Side-chain changes in an antibody Fv designed against a flavin reductase

The surface this Fv covers on a Propionibacteriaceae flavin reductase centres on an acidic loop that runs into a helix bearing both carboxylates and arginines. Next to it lies a patch of aromatic and aliphatic side chains. All structures and binding effects described here come from computation, and none is an experimental result.

Target sequence: MTIHDEHPFATPEPDRDPLRRLRGRLAAPVTVWTTGSGAGREGWTVSSMLIADGAAPGASGRPAEVLGLLDEESELVDALRRTGTVSVNLLPAGQEPLAEAFARTMPAPGGPFRMGEWRDTEWGPRLAGVPWLGARVIGEPTYAGWALLVRAAIEQLDVAGAEPAIHLRGQYLDPSVLSKP

Starting Fv: VH: QVHLVQSGSELKKPGASVKVSCKASGYGLTYGSIKWVRQAPGQGLEWMGWILIGPGMPAYAQGFTGRFVFSLDTSVDTAFLEISSLKTEDTGIYYCATKGPVIRGGGSYYISGLTVWGRGTLVTVSS VL: QSVLTQPPSASGTPGQSVNISCSGSSSNIGVNNVYWYQQLPGTAPKLLIYRDSLRPSGVPDRFSGSKSDTSASLAISGLRSEDEADYYCATRDSSLKGRLFGGGTKLTVL

Structure prediction before any mutation:
């Protein structure tokens, strides 16, 4: 779920918002977008994202892109304005506390980067053992509804790691429920 | 550098309306939001809400969804707060604020938090 | 509207240290960064601390912020007469999906 994708006026939820109910029925990735390094690190859980096909990292031609809907009020957006680069970390089942900490729905004493093993990269902190990509922000963000649409050109990626989880109807699903090799 | 220049003090009677302006200068506003904050006499700061700069879409804190209207005129980089059907309890100072770049050394950077504030507009409502 | 609780006043003498507390909950301070604003008499607020403990350029290092569990604290060491001001904590509340100010603390320097 994006963090800031609802109408801003207070209404009784969830009984009155069919759009949010519809979005809950869309299977979504569970990712943490990160940027910066050391004390300047920022990260947020992002579920509204896409990958657009394009040239492989380092190849000529129009690069592949990652697109995400970010909350204008998040510290991640503020940090991206400074850094211009982002890591995208795909979280597996069993990492729900990490996803909740970066969504700011579960406390993380000492900050959410104290959870999991992180290595700084030129695109931002990378979580050990998960599929990952590093990307460079393209131009200025634009608005999509209440969110900022950020586009970034993919510069490096690694598909190895634990199988990513799916988020559906407020739950984190393990892909092994698909019962095949 | 971003500066927010607010319109001058207003003296109004109950039932009237007021429109406070907040002009941004020194920085082109392409995205972000203008926050509005109220301070009644002798009281603390109170979030009223904010308006997204791009789409001009306002969001109001609970308690500010009726008589308070935020708007933008991007042709003059100015945000507005309009208060209708003024009541004496609307007396106070109204601030606009935003996240702006912090310029230092050979570059600029953003920090989270409201780094740019207008001086405030005093609105006095009395009979 | 505020669910962030600050003492209404604090005092100290020049050269001493003072702490100003800000009590919140697991839906605000417990999950979100804390900001502190200084409001000198007759002026607009000024950002003093961001992201719990960081200082913007130009803020002296005698101002420091910290956070533990659902509470935050602003410490002012080497107190000076110009520190006499109102101090506000602020944070986002994830369950209200909105912003909060504490009630403010009037610091008097004697």
């Amino acid at each position: 779920m994006t963090i800031h994708d609802e109408h801003p006026f207070a209404t009784p939820e969830p009984d009155r918002d069919p759009l949010r109910r519809l979005r809950g029925r869309l299977a979504a990735p569970v990712t943490v977008w990160t940027t910066g390094s050391g004390a300047g690190r920022e990260g947020w859980t992002v579920s509204s994202m896409l990958i657009a096909d394009g040239a492989a990292p380092g190849a000529s031609g129009r690069p592949a892109e990652v697109l995400g809907l970010l909350d204008e009020e998040s510290e991640l957006v503020d940090a991206l304005r400074r850094t211009g680069t982002v890591s995208v970390n795909l979280l597996p089942a069993g990492q729900e506390p990490l996803a909740e900490a970066f969504a700011r729905t579960m406390p993380a004493p000492g900050g959410p980067f104290r959870m999991g093993e992180w290595r700084d990269t030129e695109w931002g902190p990378r979580l050990a053992g998960v599929p990952w990509l590093g990307a460079r922000v393209i131009g200025e963000p634009t608005y999509a509804g209440w969110a900022l649409l950020v586009r970034a050109a993919i510069e490096q990626l690694d598909v190895a790691g634990a199988e990513p989880a799916i988020h559906l109807r407020g739950q984190y699903l393990d892909p092994s429920v698909l019962s095949k090799p | 550098q971003v500066h927010l220049v607010q319109s001058g003090s207003e003296l109004k009677k109950p039932g009237a309306s007021v429109k406070v302006s907040c002009k941004a200068s020194g920085y082109g506003l392409t995205y972000g939001s203008i926050k509005w904050v109220r301070q009644a006499p002798g009281q603390g700061l109170e979030w009223m809400g904010w308006i997204l700069i791009g789409p001009g879409m306002p969001a109001y804190a609970q308690g500010f969804t009726g008589r308070f209207v935020f708007s933008l005129d991007t042709s003059v980089d100015t945000a507005f707060l309009e208060i209708s059907s003024l009541k004496t309890e609307d007396t106070g100072i109204y601030y606009c604020a935003t996240k702006g770049p912090v310029i230092r050394g050979g570059g600029s950077y953003y920090i989270s938090g409201l780094t740019v504030w207008g001086r405030g507009t005093l609105v006095t409502v009395s009979s | 509207q505020s669910v962030l609780t600050q003492p209404p006043s604090a005092s100290g003498t020049p050269g001493q240290s003072v702490n100003i507390s800000c009590s919140g909950s697991s839906s605000n301070i417990g999950v979100n960064n804390v900001y502190w604003y200084q409001q000198l008499p007759g002026t607009a607020p000024k950002l003093l601390i961001y992201r719990d403990s960081l200082r913007p350029s130009g803020v002296p290092d005698r101002f420091s912020g910290s956070k533990s569990d659902t509470s935050a604290s602003l410490a002012i060491s080497g107190l000076r007469s110009e520190d006499e001001a109102d101090y506000y904590c602020a944070t986002r509340d994830s369950s209200l999906k909105g912003r909060l100010f504490g009630g403010g603390t009037k610091l008097t320097v004697l």

H: and L: mark the binder's heavy and light chains, and residues without a prefix belong to the target. Numbering runs sequentially along each chain and follows no antibody scheme. Each variant is built on and compared with the reference, meaning the best design so far, which is initially the starting Fv.

1. Predicted binding after H:S33R/H:L52I deteriorates sharply. In the reference, H:S33 in CDR-H1 hydrogen bonds to E72 and E73, while H:L52 in CDR-H2 rests against E72, Y143 and W146. The variant cannot be placed reliably, so its contacts are unknown. Arginine suits an acidic loop by charge but may be too long for a serine's space, and the branching of isoleucine could also disturb the fit. Neither change is kept.

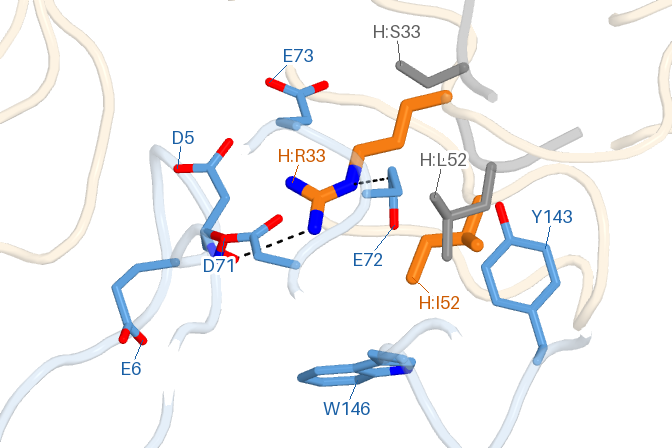
H:S33R/H:L52I near E72, E73, Y143 and W146, with old side chains in gray, new ones in orange and target residues in blue. Throughout, dashed lines are the polar contacts of just the one model drawn; some don't hold up in repeat predictions, and the text doesn't count them.

2. In the H:P101T/H:I111T variant, modelled recognition of the target improves over the reference. Neither CDR-H3 position has a steady target contact beforehand, and afterwards H:T111 only grazes D78. The gains appear elsewhere: H:K99 forms a salt bridge with E72, the H:S112 backbone hydrogen bonds to D78, and H:T30 bonds to E140. Meanwhile H:S33 loses its bond to E73, and H:K99 its packing against D78. The threonines may let the loop settle more favorably, and this becomes the reference.

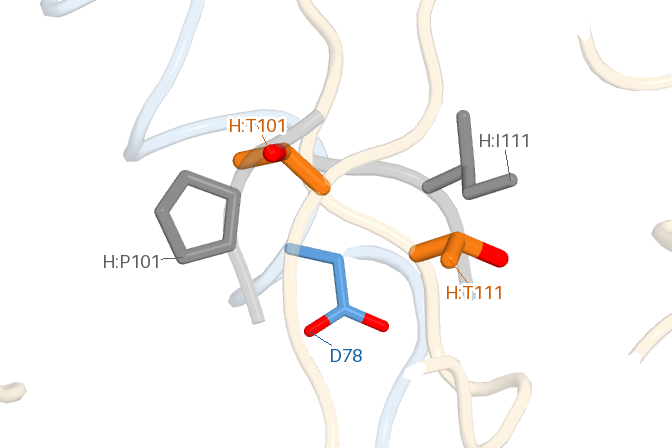
H:P101T/H:I111T shown with D78.

3. The model suggests that H:Y31S/H:G32P leaves affinity far lower than before. H:Y31 in CDR-H1 lies among R81, P141, Y143 and L148 and hydrogen bonds to R81, whereas serine merely brushes E72. Proline packs against E72, Y143 and L148, but the backbone bond from H:G32 to Y143 disappears and the binder shifts. Losing the ring and constraining the backbone could both be costly. The reference stands.

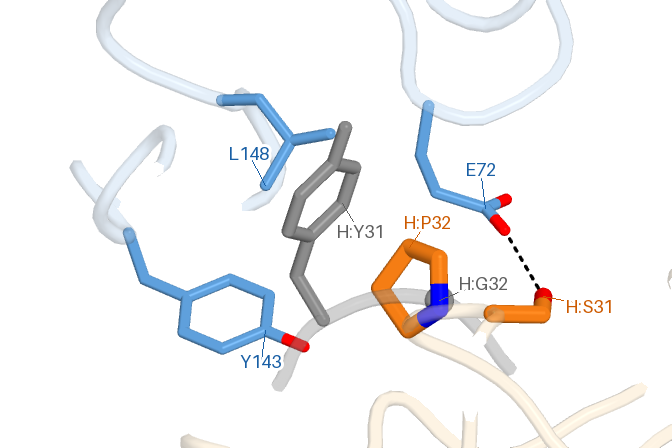
H:Y31S/H:G32P with E72, Y143 and L148, the old binder superimposed on the new pose.

4. Binding after L:R92L/L:L96W is predicted to be much weaker. In CDR-L3, L:R92 normally forms a salt bridge with D71, and L:L96 just reaches F9. No dependable pose emerges for the variant. Leucine cannot pair with a carboxylate and tryptophan may crowd its neighbours, but the two effects cannot be separated. Both changes are dropped.

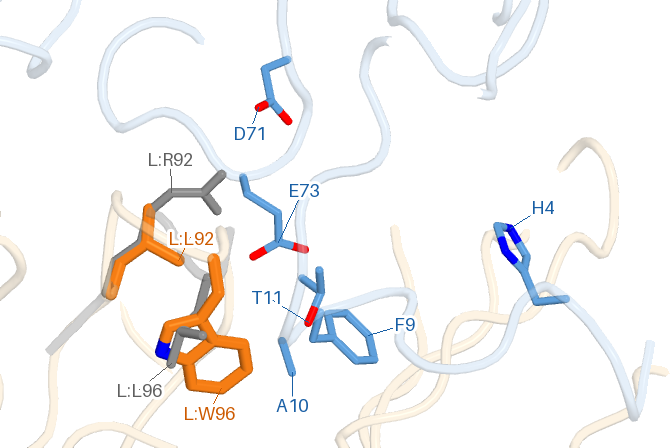
L:R92L/L:L96W with target residues including F9, D71 and E73.

5. In the L:S26T/L:Y35P variant, computed recognition is poorer than in the reference. Threonine in CDR-L1 turns a marginal touch on P107 into real packing, but proline removes the hydrogen bond from L:Y35 to E75. H:S112 trades a bond to D78 for one to E75, and H:K99 loses its bridge to E72. The lost hydroxyl, perhaps with backbone strain from proline, plausibly outweighs the extra packing. The reference is unchanged.

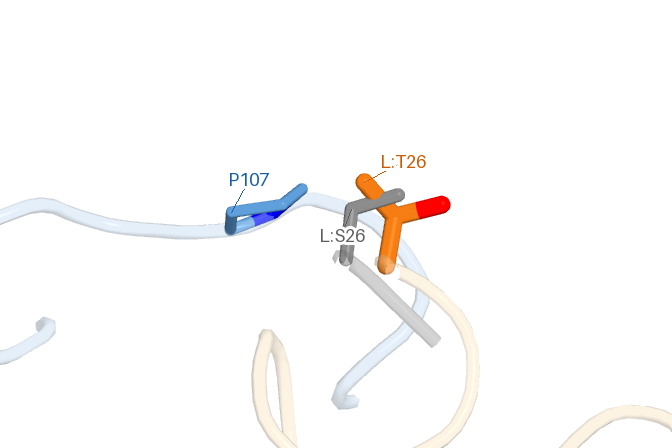
L:S26T beside P107.

6. The model puts affinity after H:W50F/H:K99Y far below that of the reference. H:W50 sits against F9, while H:K99 in CDR-H3 bridges E72 and D78 and hydrogen bonds to the E72 backbone. The variant's placement is too uncertain to read contacts from. Putting a bulky neutral ring between carboxylates is a likely problem, although the smaller ring of H:F50 may contribute. Neither change carries forward.

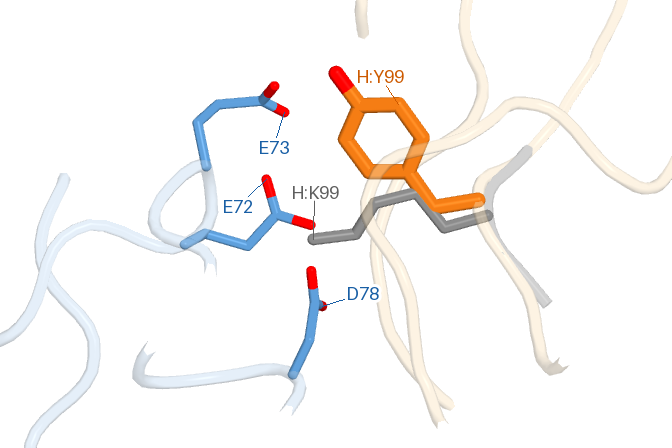
H:K99Y with E72, E73 and D78, the variant superimposed on the earlier pose.

7. Modelled binding after H:G32I/L:S26M deteriorates greatly. H:I32 keeps the backbone bond to Y143, and L:M26 packs against P107 where serine hardly reaches it. However, the neighbouring bonds from H:T30 to E140 and H:Y31 to R81 vanish, as does H:S112 packing against E75. A branched side chain in place of glycine may distort CDR-H1, though these losses only partly explain so large a drop. The pair is discarded.

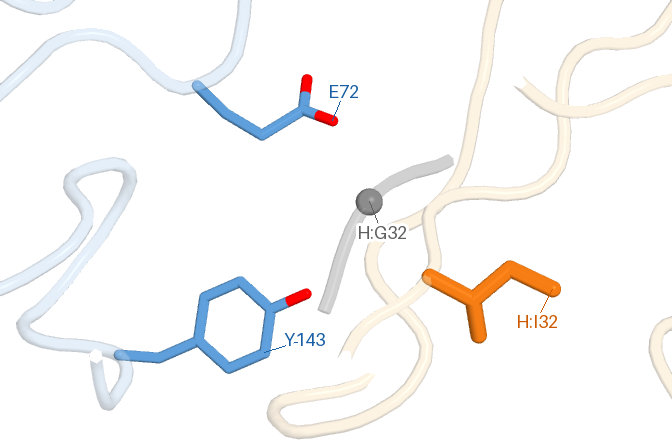
H:G32I beside E72 and Y143.

8. In the H:Y31E/L:R99K variant, predicted recognition is far poorer than in the reference. Lysine preserves the CDR-L3 salt bridge to E73, and H:E31 makes a new one with R81. Gone are the tyrosine's packing against R81, P141, Y143 and L148, the H:T30 bond to E140 and the H:K99 bridge to E72. A charge pair seems a poor substitute for a ring in this partly hydrophobic pocket, particularly with other acids nearby. The reference stays.

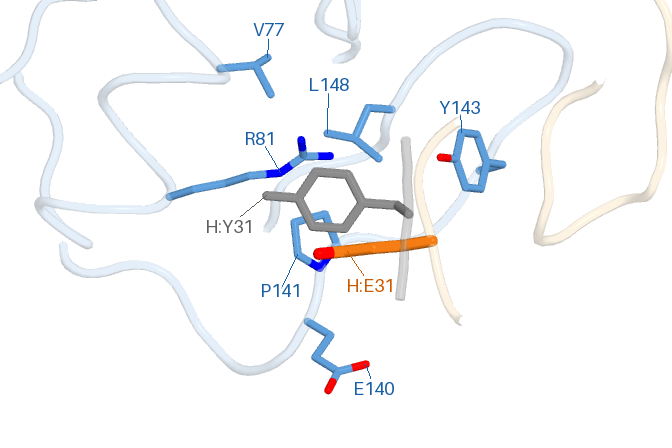
H:Y31E among V77, R81, E140, P141, Y143 and L148.

9. The model suggests that H:L29Y/H:A59Y leaves affinity about where it was. H:Y29 in CDR-H1 leans on R81, which leucine only skims, while H:Y59 in CDR-H2 gives up alanine's contact with W146 and finds no steady replacement. H:W50 gains packing against E73 and H:P55 against W146, but H:T30 loses its bond to E140. Gains and losses apparently cancel, and the changes are not kept.

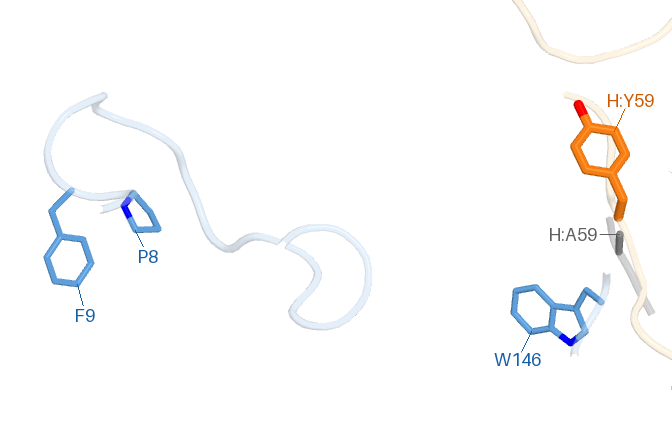
H:A59Y with P8, F9 and W146.

10. Predicted binding after H:Y31W/H:M57R improves. Tryptophan retains the tyrosine's packing partners, adds E72 and V77, and hydrogen bonds to E140 instead of R81. H:R57 in CDR-H2 lies against W146, as methionine does. The pose shifts, bringing H:P55 onto W146 and L:R51 into a bridge with E75, while H:T30 loses E140, H:A59 loses W146 and L:R92 loses its bridge to D71. Fuller occupation of the pocket by the indole is a reasonable explanation, but the arginine may share the credit. This is the new reference.

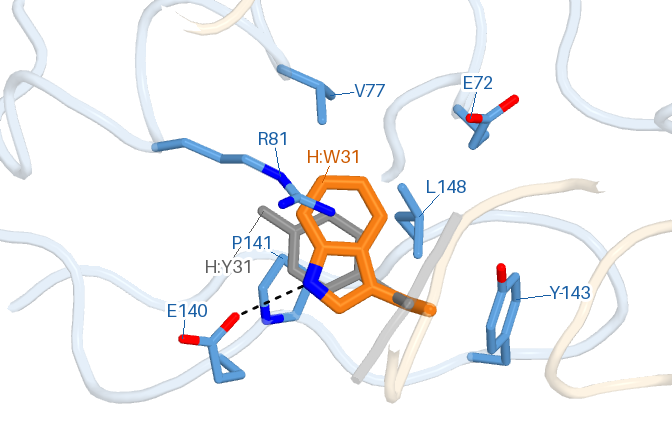
H:Y31W among E72, V77, R81, E140, P141, Y143 and L148.

11. In the H:S108N/L:N33Y variant, recognition is expected to be better than in the reference. H:S108 in CDR-H3 has only a glancing contact with R82, whereas H:N108 makes a backbone hydrogen bond to it. In CDR-L1, L:N33 bonds to E75, while the longer tyrosine bonds to E42 and packs against both glutamates. L:R51 loses its bridge to E75. Either new interaction could account for the gain, and both changes enter the reference.

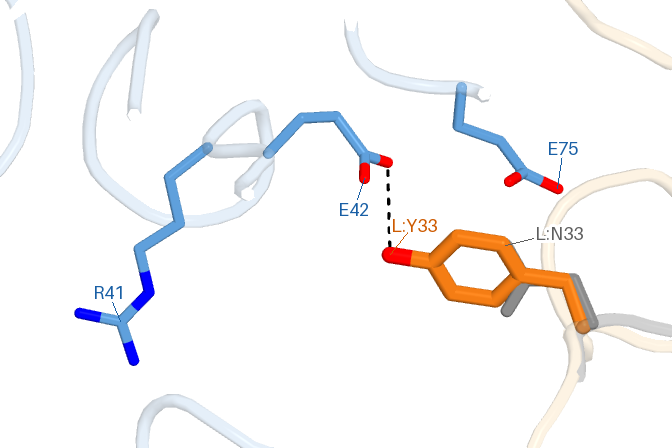
L:N33Y beside R41, E42 and E75.

12. According to the model, L:Y33N/L:G98A leaves affinity lower than before. Asparagine recovers its bond to E75 but gives up the ring's packing and its bond to E42. Neither L:G98 nor L:A98 in CDR-L3 contacts the target steadily. This supports a contribution from L:Y33 in the previous variant, although alanine could have its own effect on loop shape. The reference keeps its tyrosine and glycine.

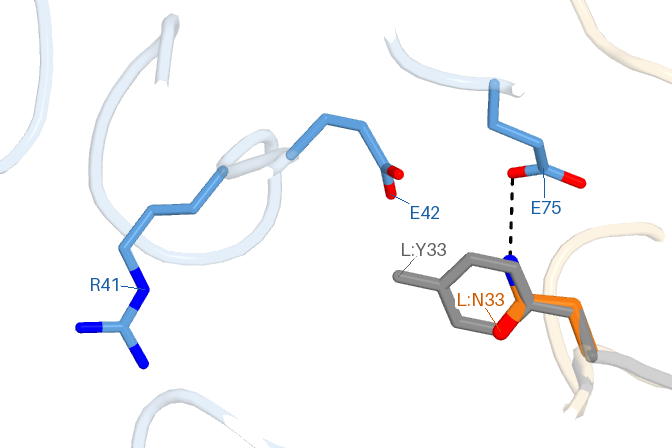
L:Y33N beside R41, E42 and E75.

13. Computed binding after L:Y33L/L:R51I deteriorates severely. Both original residues engage E42, L:Y33 through a hydrogen bond and L:R51 in CDR-L2 through a salt bridge. The arginine also bonds to the backbone of A39 and R41. The variant yields no trustworthy pose, but aliphatic side chains can supply none of these polar interactions, which probably matters. Both changes are rejected.

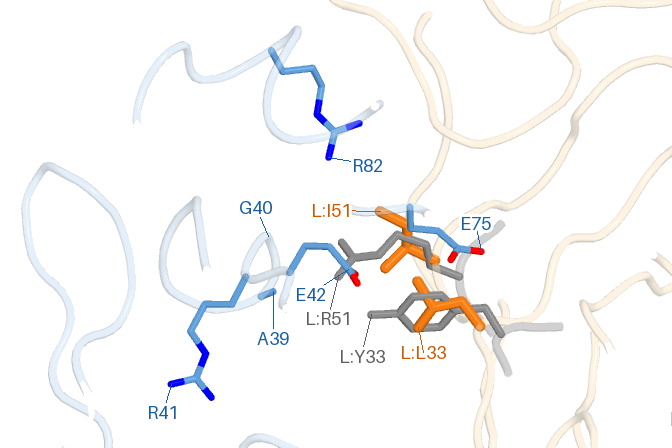
L:Y33L/L:R51I with A39, G40, R41, E42, E75 and R82.

14. In the H:S112I/L:G30D variant, modelled recognition is poorer than in the reference. H:S112 in CDR-H3 tucks against E75 and bonds to D78 through both backbone and side chain, while isoleucine makes no lasting contact. L:D30 in CDR-L1 packs more fully against P107 than glycine does. H:Y109 moves from R82 to R81 and E140, and H:T111 picks up a bond to D78, but H:Y110 loses its D78 packing and H:K99 its E72 bridge. A small hydroxyl side chain seems to suit this acidic helix better, and the reference holds.

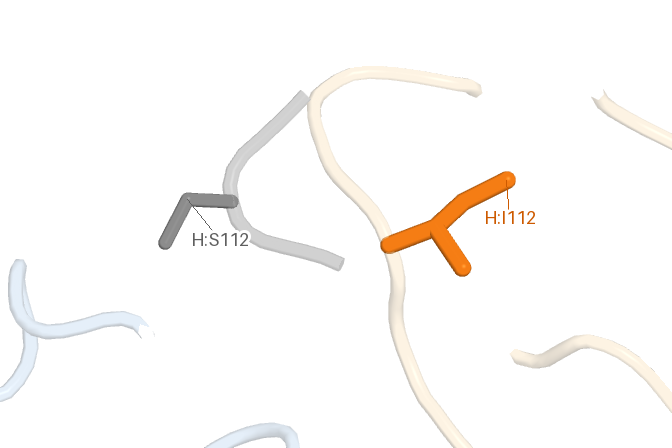
H:S112I with the old binder superimposed on the new pose and no target residue near enough to draw.

15. The model suggests that H:T111I/L:R51K leaves affinity roughly unchanged. Restoring isoleucine removes a faint contact with D78. Lysine keeps the E42 salt bridge and packs against E75, but it lacks arginine's bonds to the A39 and R41 backbone and sits near the like charge of R82. H:S112 loses its E75 packing and backbone bond to D78, perhaps offset by H:K99 packing against D78 and H:Y110 bonding to R81. Neither change is adopted.

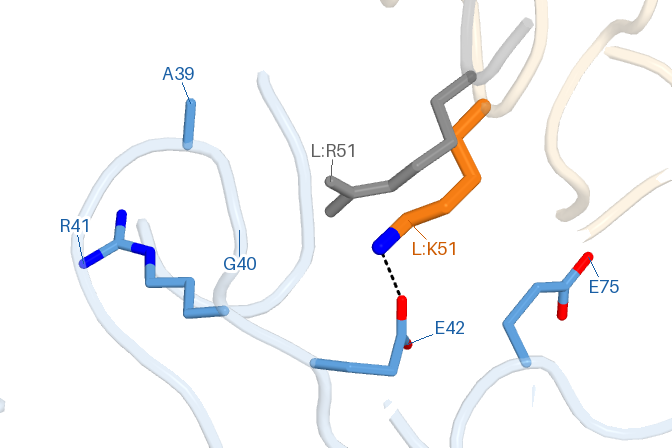
L:R51K with A39, G40, R41, E42 and E75.

The best design overall is variant 11, which carries H:Y31W/H:M57R/H:P101T/H:S108N/H:I111T/L:N33Y. Its interface is modelled with confidence, and it is predicted to bind far better than the starting Fv.

Final Fv: VH: QVHLVQSGSELKKPGASVKVSCKASGYGLTWGSIKWVRQAPGQGLEWMGWILIGPGRPAYAQGFTGRFVFSLDTSVDTAFLEISSLKTEDTGIYYCATKGTVIRGGGNYYTSGLTVWGRGTLVTVSS VL: QSVLTQPPSASGTPGQSVNISCSGSSSNIGVNYVYWYQQLPGTAPKLLIYRDSLRPSGVPDRFSGSKSDTSASLAISGLRSEDEADYYCATRDSSLKGRLFGGGTKLTVL

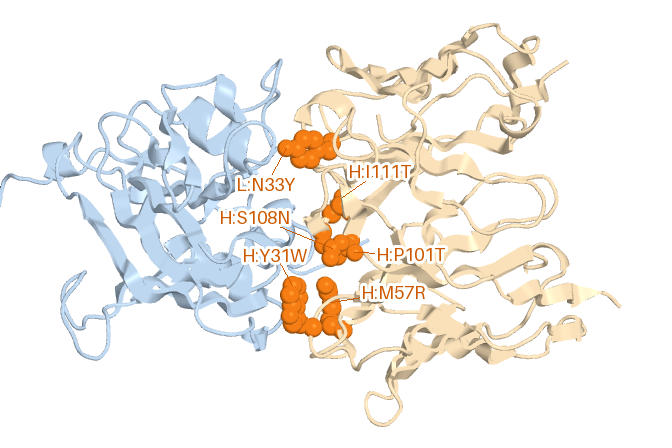
The whole final complex, with the target in pale blue, the binder in pale orange and side chains that differ from the start as orange spheres.

Since every change comes paired with another, the preferences at single positions are inferences. The predictions favor a large aromatic, H:W31, in the pocket lined by V77, R81, P141, Y143 and L148, with a glycine, H:G32, beside it. H:L52, H:P55 and H:R57 cover the neighbouring Y143 and W146 patch. Along the acidic loop and helix, the predictions favor positive side chains (H:K35, H:K99, L:R99) and hydroxyl donors (H:S33, H:S112, L:Y35), with H:Y109 and H:Y110 against the helix arginines. E42 appears best served by L:Y33 together with a cation, either L:R51 or possibly lysine.

The changes to avoid, on these predictions, are a small or acidic residue in the aromatic pocket, extra bulk at H:G32, H:S33 or H:S112, proline at H:G32 or L:Y35, and hydrophobic replacements for residues that pair with the target's carboxylates. Added packing against P107 does not rescue any variant that has it.